Client: The target is a J domain-containing protein from a Deltaproteobacteria bacterium.

Target sequence: MWCLQGDSSSPAGRDEVKERPNFGEIDAARKLLGLGEEATLEEIKGSYRRLSRKYHPDLCHEEKKACEEMMRKINWAYETLISYVRNYRFSFREEDVRRSDPEEPLRRFYRDWMWGKEAK

Starting binder: QSDDEFTDEEYLMMAKYWYRMWLERNGIPEGEADEATVNRFLAYMTEINDFPPELAERFRAIYLG

Backbone model:
């Protein structure tokens, strides 16, 4: 059973993705997907595809019920992380964009204290 | 490679499994699902899984005829 399976008897159609998962849910979800404490969206999707191929009941090499249980967990984890990503408020301010860029320390190293100077 | 994008058949196989779980989560017996329910599920799949529109049409055909 999915831990996010709330009271969804509302009319036909609230197909609710959990709007803002808490840290405990996010941490459990990323661990289940075998992700570290940081991942790109593509890394999340790639892990999901890999695990889905391994545990999908029609493809798995283990007992079918065990694979079904694992697939339920994998789907919950993926939905949880995607919900986190989809509801993340990105800042477009320069300092925030520069801070989030994994290449930014290298760019600063090459450009030094002045805008036009580079160092190797 | 196991991380490669799903093939069309893999996407449909996963969508069928997602649909059963999604119906269960929403308390909808599979036999009672109607066109509106299928369309809502497909909208959900498009948002959360980037489900290809061509496959959405194939999925609709499976469940709505």

Consultant: All the structures and binding outcomes here are computed predictions, not assay measurements.

Client: What happens with F6Q/R40T in the binder?

Consultant: Predicted affinity falls sharply. The binder's loop residue F6 lies against the target's R49 and R53, and R40, in its second helix, forms a salt bridge with the target's D15. The mutant has no reliable pose, so either loss could be responsible. We keep the starting design as the template.

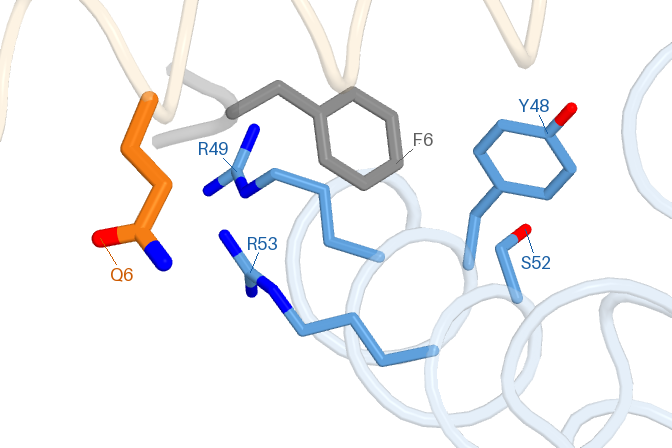
F6Q laid onto the template's pose near target Y48, R49, S52 and R53, with the old side chain gray, the new one orange and target residues blue. Each close-up shows one of several predicted models, with close polar atoms joined by dashes; some don't hold up in repeat predictions, and the text doesn't count them.

Client: And D3P, in the opening loop?

Consultant: It is predicted to bind much more weakly. D3 touches target G46, makes a salt bridge with R50 and hydrogen-bonds through its backbone to R49. Proline removes the charge and restricts the backbone, but the mutant's placement is too uncertain to confirm a cause.

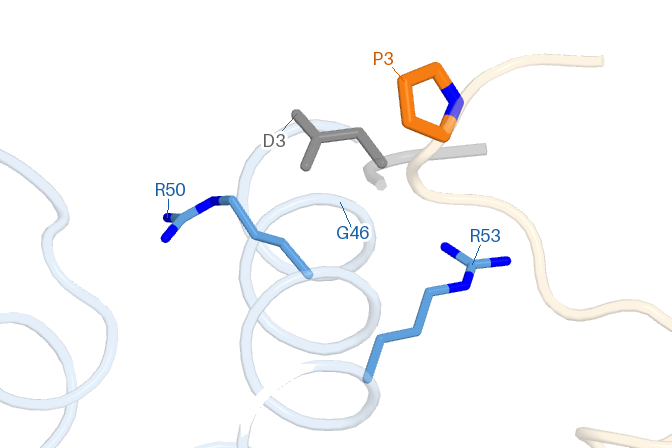
D3P laid onto the template's pose beside target G46, R50 and R53.

Client: What about D3P/W18N?

Consultant: Predicted affinity is about level with the template's, which stays. N18, in the first helix, keeps tryptophan's hydrogen bonds to target Y48 and N75 without its packing. P3 makes no lasting contact, but the binder shifts and its D4 pairs with target R50. That may compensate, though it hardly explains why D3P fares so differently alone.

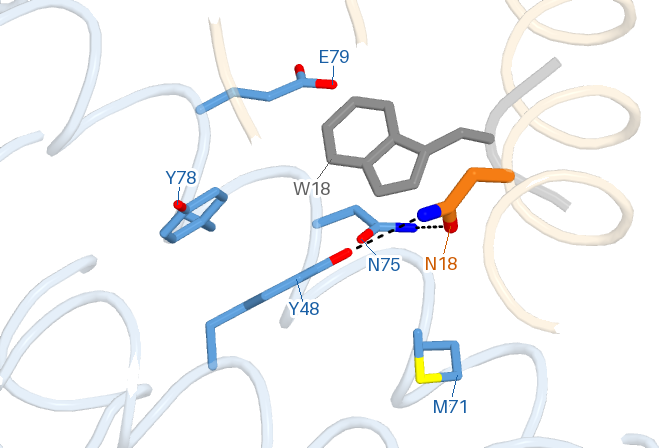
W18N among target Y48, M71, N75, Y78 and E79.

Client: How does D3H/D4E do?

Consultant: This mutant is predicted to bind more weakly. Both positions keep their backbone hydrogen bonds, but H3 lacks the salt bridge to target R50. As the pose moves, binder Y17 and I48 also lose their packing on target E68 and E79. The missing charge is a plausible cause, though the swaps aren't separated.

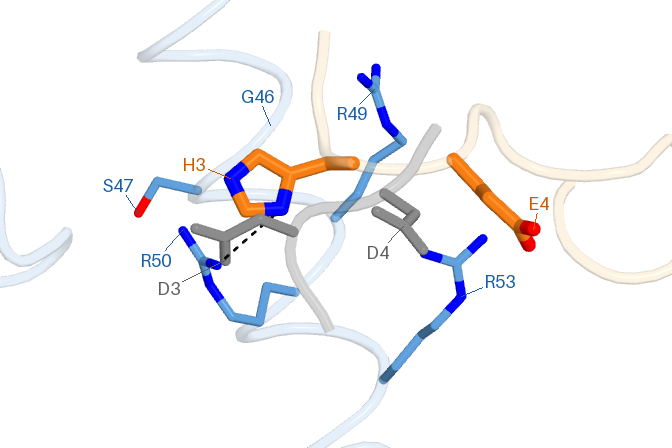
D3H/D4E beside target G46, S47, R49, R50 and R53.

Client: What does Y44M do in the second helix?

Consultant: Predicted affinity rises, and this becomes the template. Y44 packs against and hydrogen-bonds to target E79, whereas M44 only grazes target C3 and L4. The binder repositions, bringing its R25 onto target L4 and its N49 onto W2, while giving up some first-helix contacts. The benefit may come from that repositioning, since methionine itself touches so little.

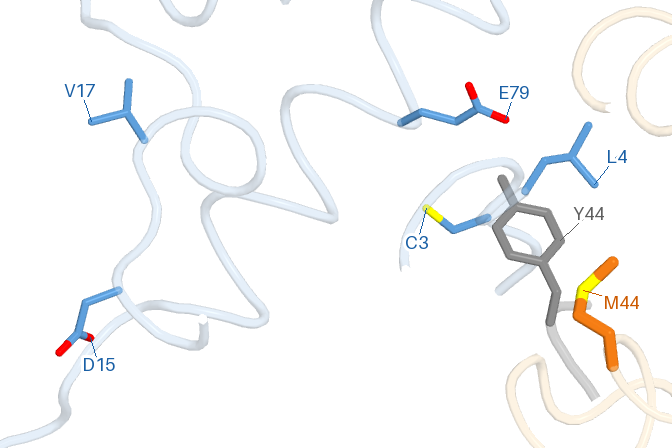
Y44M with target C3, L4, D15, V17 and E79.

Client: And A15G/Y17F, in the first helix?

Consultant: The pair is predicted to bind more tightly, so both swaps join the template. Position 15 has no stable target contact either way. Y17 now rests only on target M71, while F17 also reaches P57 and E68. Dropping the hydroxyl may suit this largely nonpolar patch, but an effect of glycine can't be excluded.

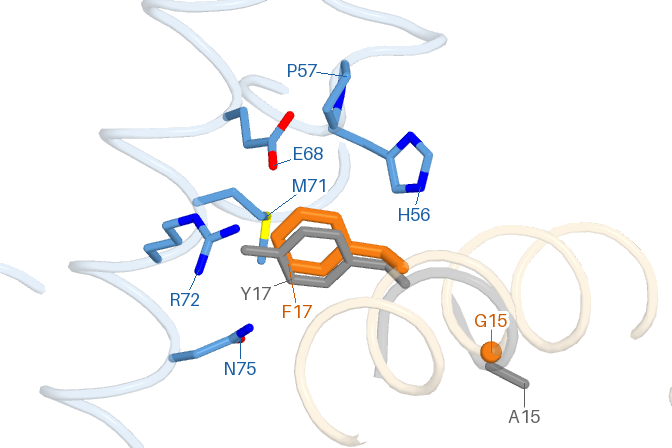
A15G/Y17F, with target H56, P57, E68, M71, R72 and N75.

Client: What comes of N49H?

Consultant: Predicted affinity falls. Binder N49, in the second helix, touches target C3 and hydrogen-bonds to its backbone. Histidine instead meets target Y48 and Y78 and bonds to E79. The shifted binder gains contacts with target I82 and R86 but loses those of W18 with W2 and R25 with L4, apparently a poor trade.

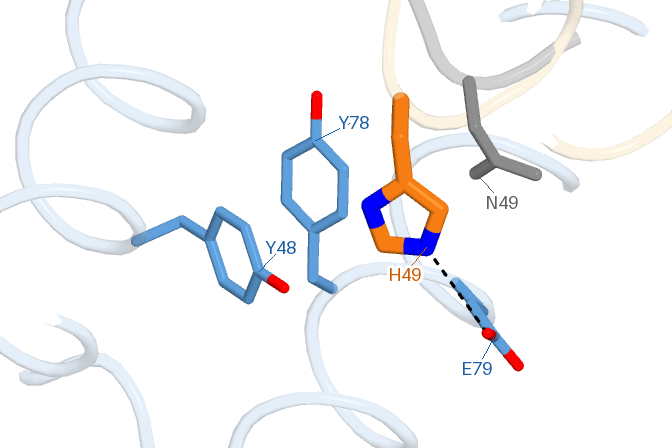
N49H, with the old binder laid onto the new pose, near target Y48, Y78 and E79.

Client: What about two tyrosines in the loop, S2Y/E5Y?

Consultant: Binding is predicted to be far weaker, with no dependable pose. S2 makes a backbone-to-backbone hydrogen bond with target R50, E5 forms a salt bridge with R49, and both bond through their backbones to R53. Lost charge or added bulk could upset this arrangement.

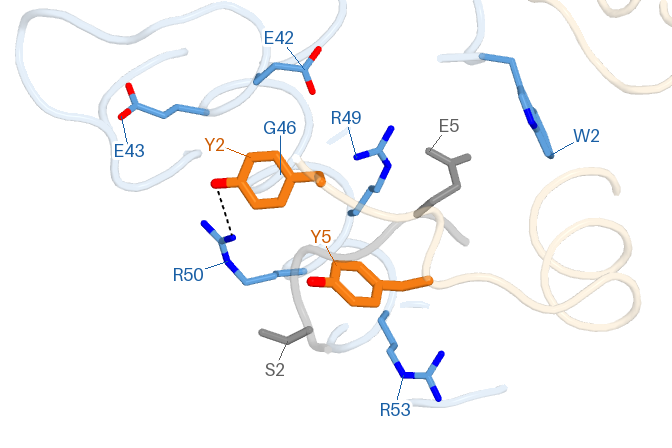
S2Y/E5Y with target W2, E42, E43, G46, R49, R50 and R53.

Client: How does E10R/F17W fare?

Consultant: Predicted affinity drops steeply. E10, in the first helix, pairs with target R53, so arginine would put like charges together. Tryptophan may also be too large for F17's place against target P57, E68 and M71. Without a trustworthy pose, both remain inferences.

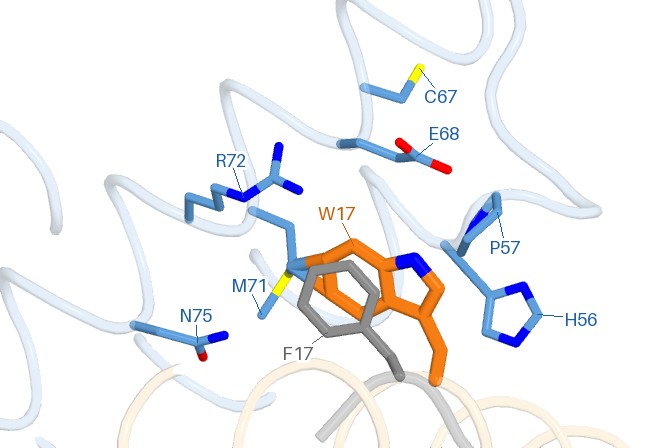
F17W near target H56, P57, C67, E68, M71, R72 and N75.

Client: And E5F/E10Y?

Consultant: The mutant is predicted to bind much more weakly and cannot be placed with confidence. It removes the glutamates that pair with target R49 and R53. Aromatic rings can stack on arginine, but here they seem a poor substitute for negative charge.

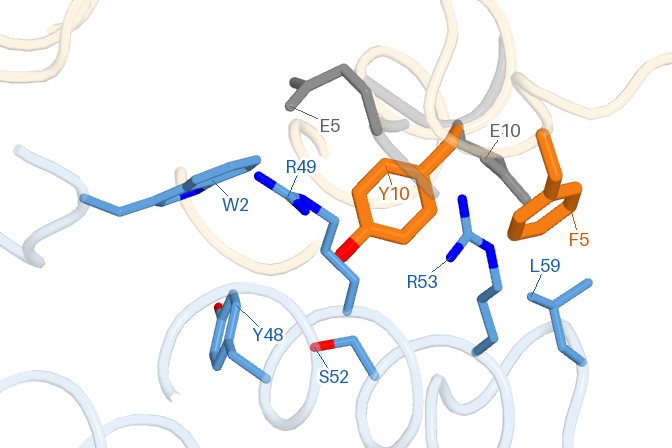
E5F/E10Y laid onto the template's pose, with target W2, Y48, R49, S52, R53 and L59.

Client: What does S2P do?

Consultant: Predicted affinity is essentially unchanged, and the template keeps serine. P2 retains the packing on target R50 and the backbone hydrogen bonds to R50 and R53. That suggests the serine hydroxyl is dispensable.

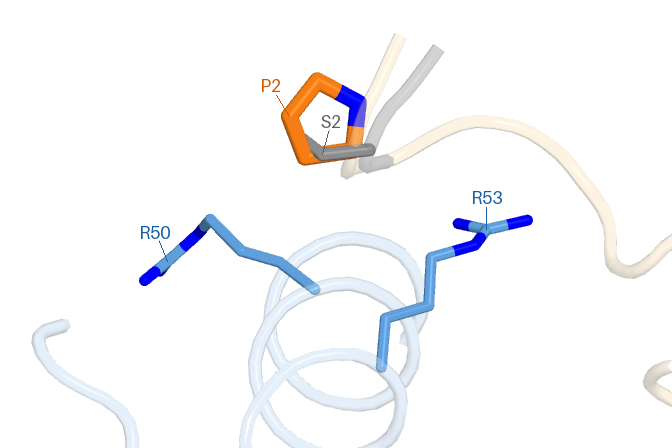
S2P beside target R50 and R53.

Client: What about E10W/I48F?

Consultant: A large fall in affinity is predicted. W10 packs on target Y48, R49 and R53 and hydrogen-bonds to S52, but the salt bridge to R53 is gone, as is binder D3's to R50. In the second helix, I48 only brushes target Q5, and F48 finds no consistent partner. The added packing apparently cannot replace the charge pairs.

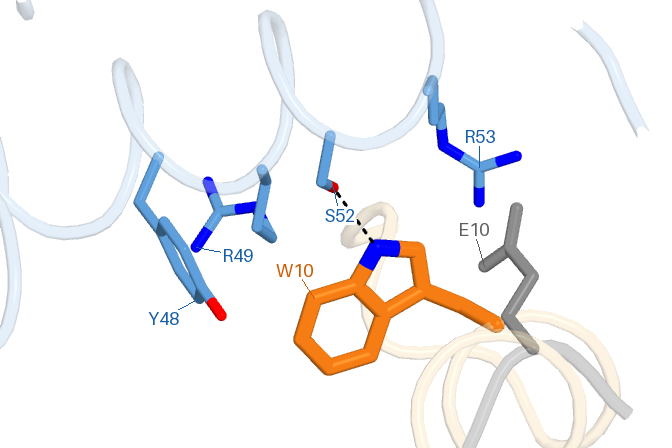
E10W against target Y48, R49, S52 and R53.

Client: How about D4E/R25K?

Consultant: Predicted binding stays about the same, so the template stands. E4 keeps the backbone hydrogen bond to target R53. K25, in the first helix, still touches target L4 but lacks arginine's salt bridge to E79, which therefore seems inessential here.

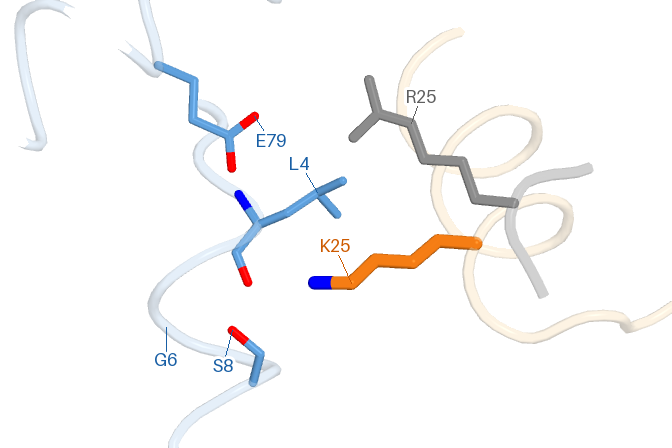
R25K near target L4, G6, S8 and E79.

Client: And F17I/R20Y?

Consultant: This pair is predicted to bind far more weakly, with no convincing pose. Branched isoleucine may cover target P57 and M71 less well than F17's flat ring. Tyrosine ends the closeness of binder R20 to the like-charged target R72, but also removes its salt bridge to E68. Either swap could be the cause.

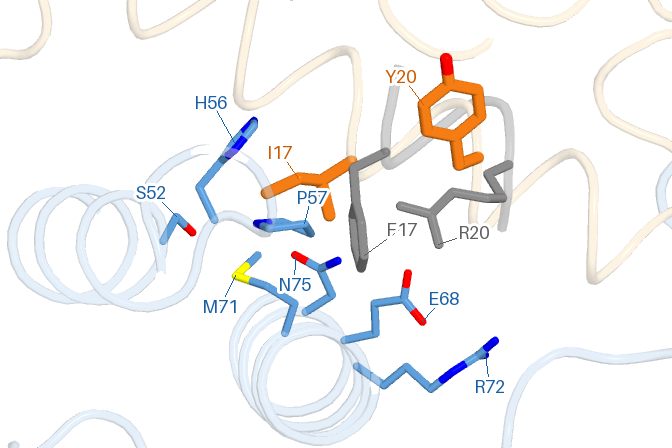
F17I/R20Y with target S52, H56, P57, E68, M71, R72 and N75.

Client: What happens with D3E/E10W?

Consultant: Predicted affinity falls a long way. W10 again trades the salt bridge with target R53 for packing on Y48 and R49 and a hydrogen bond to S52. The pose shifts, E3 holds no steady contact, and binder E5 loses target R49. Every mutant replacing E10 has fared badly, though each carries another swap.

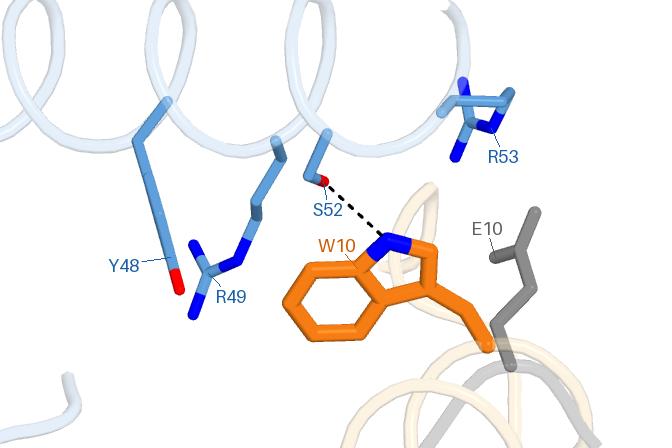
E10W beside target Y48, R49, S52 and R53.

Client: And D3E/M21E?

Consultant: Predicted affinity rises, and both swaps enter the template. E3 keeps aspartate's contacts and adds packing on target R50. In the first helix, M21 rests on target R72 and N75, while E21 forms a salt bridge with R72 as binder E24 loses its own. The shifted pose also pairs binder E47 with target R86. Acids suit these arginines, but neither swap can take sole credit.

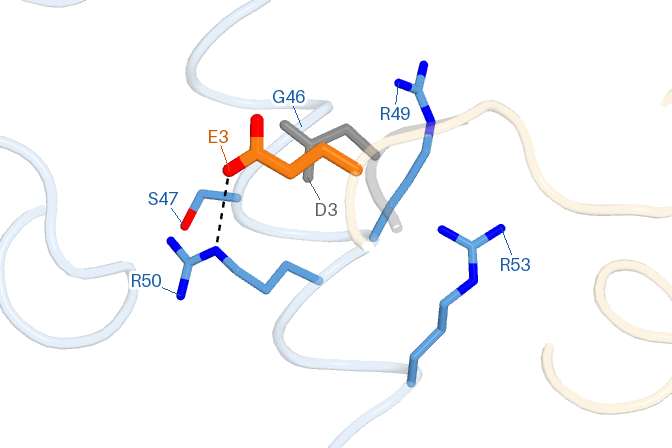
D3E beside target G46, S47, R49, R50 and R53.

Client: What does N39D do?

Consultant: It is predicted to bind more weakly, so N39 stays. Neither side chain at this second-helix position has a steady target contact. Binder I48 loses a backbone hydrogen bond to target Y78, but the contacts don't explain why.

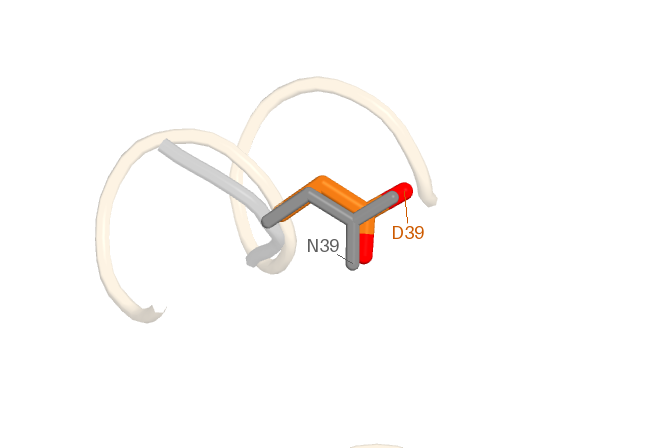
N39D, with the old binder laid onto the new pose and no target residue close enough to draw.

Client: Which design comes out best overall?

Consultant: The one carrying D3E/A15G/Y17F/M21E/Y44M. It is predicted to bind far more tightly than the starting design, and its interface is modelled with confidence.

Final binder: QSEDEFTDEEYLMMGKFWYREWLERNGIPEGEADEATVNRFLAMMTEINDFPPELAERFRAIYLG

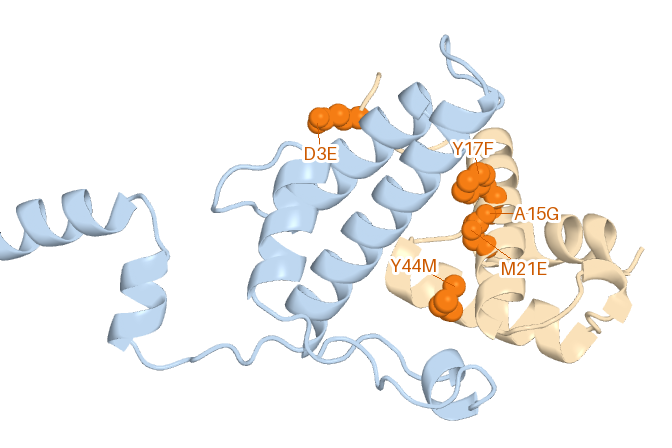
The whole final complex, with the target pale blue, the binder pale orange and the side chains that differ from the start as orange spheres.

Client: So what does this target want from a binder?

Consultant: Above all, the predictions favor acids facing its arginines. Binder E3, E5 and E10 pair with target R50, R49 and R53, supported by the loop's backbone hydrogen bonds and F6's packing. Elsewhere, binder E21, E47 and D50 meet target R72, R86 and K45.

They also favor nonpolar packing along the first helix, with binder M13 and M14 around target H56 and a phenylalanine at 17 against P57 and M71. At 18, tryptophan and asparagine can both hydrogen-bond to target Y48 and N75. In the second helix, methionine is preferred to tyrosine at 44, and asparagine to histidine at 49 or aspartate at 39.

They argue against aromatics at binder positions 5 and 10, a positive charge at 10, and tryptophan or isoleucine at 17, although that evidence comes from paired swaps. Proline looks tolerable at 2 but risky at 3.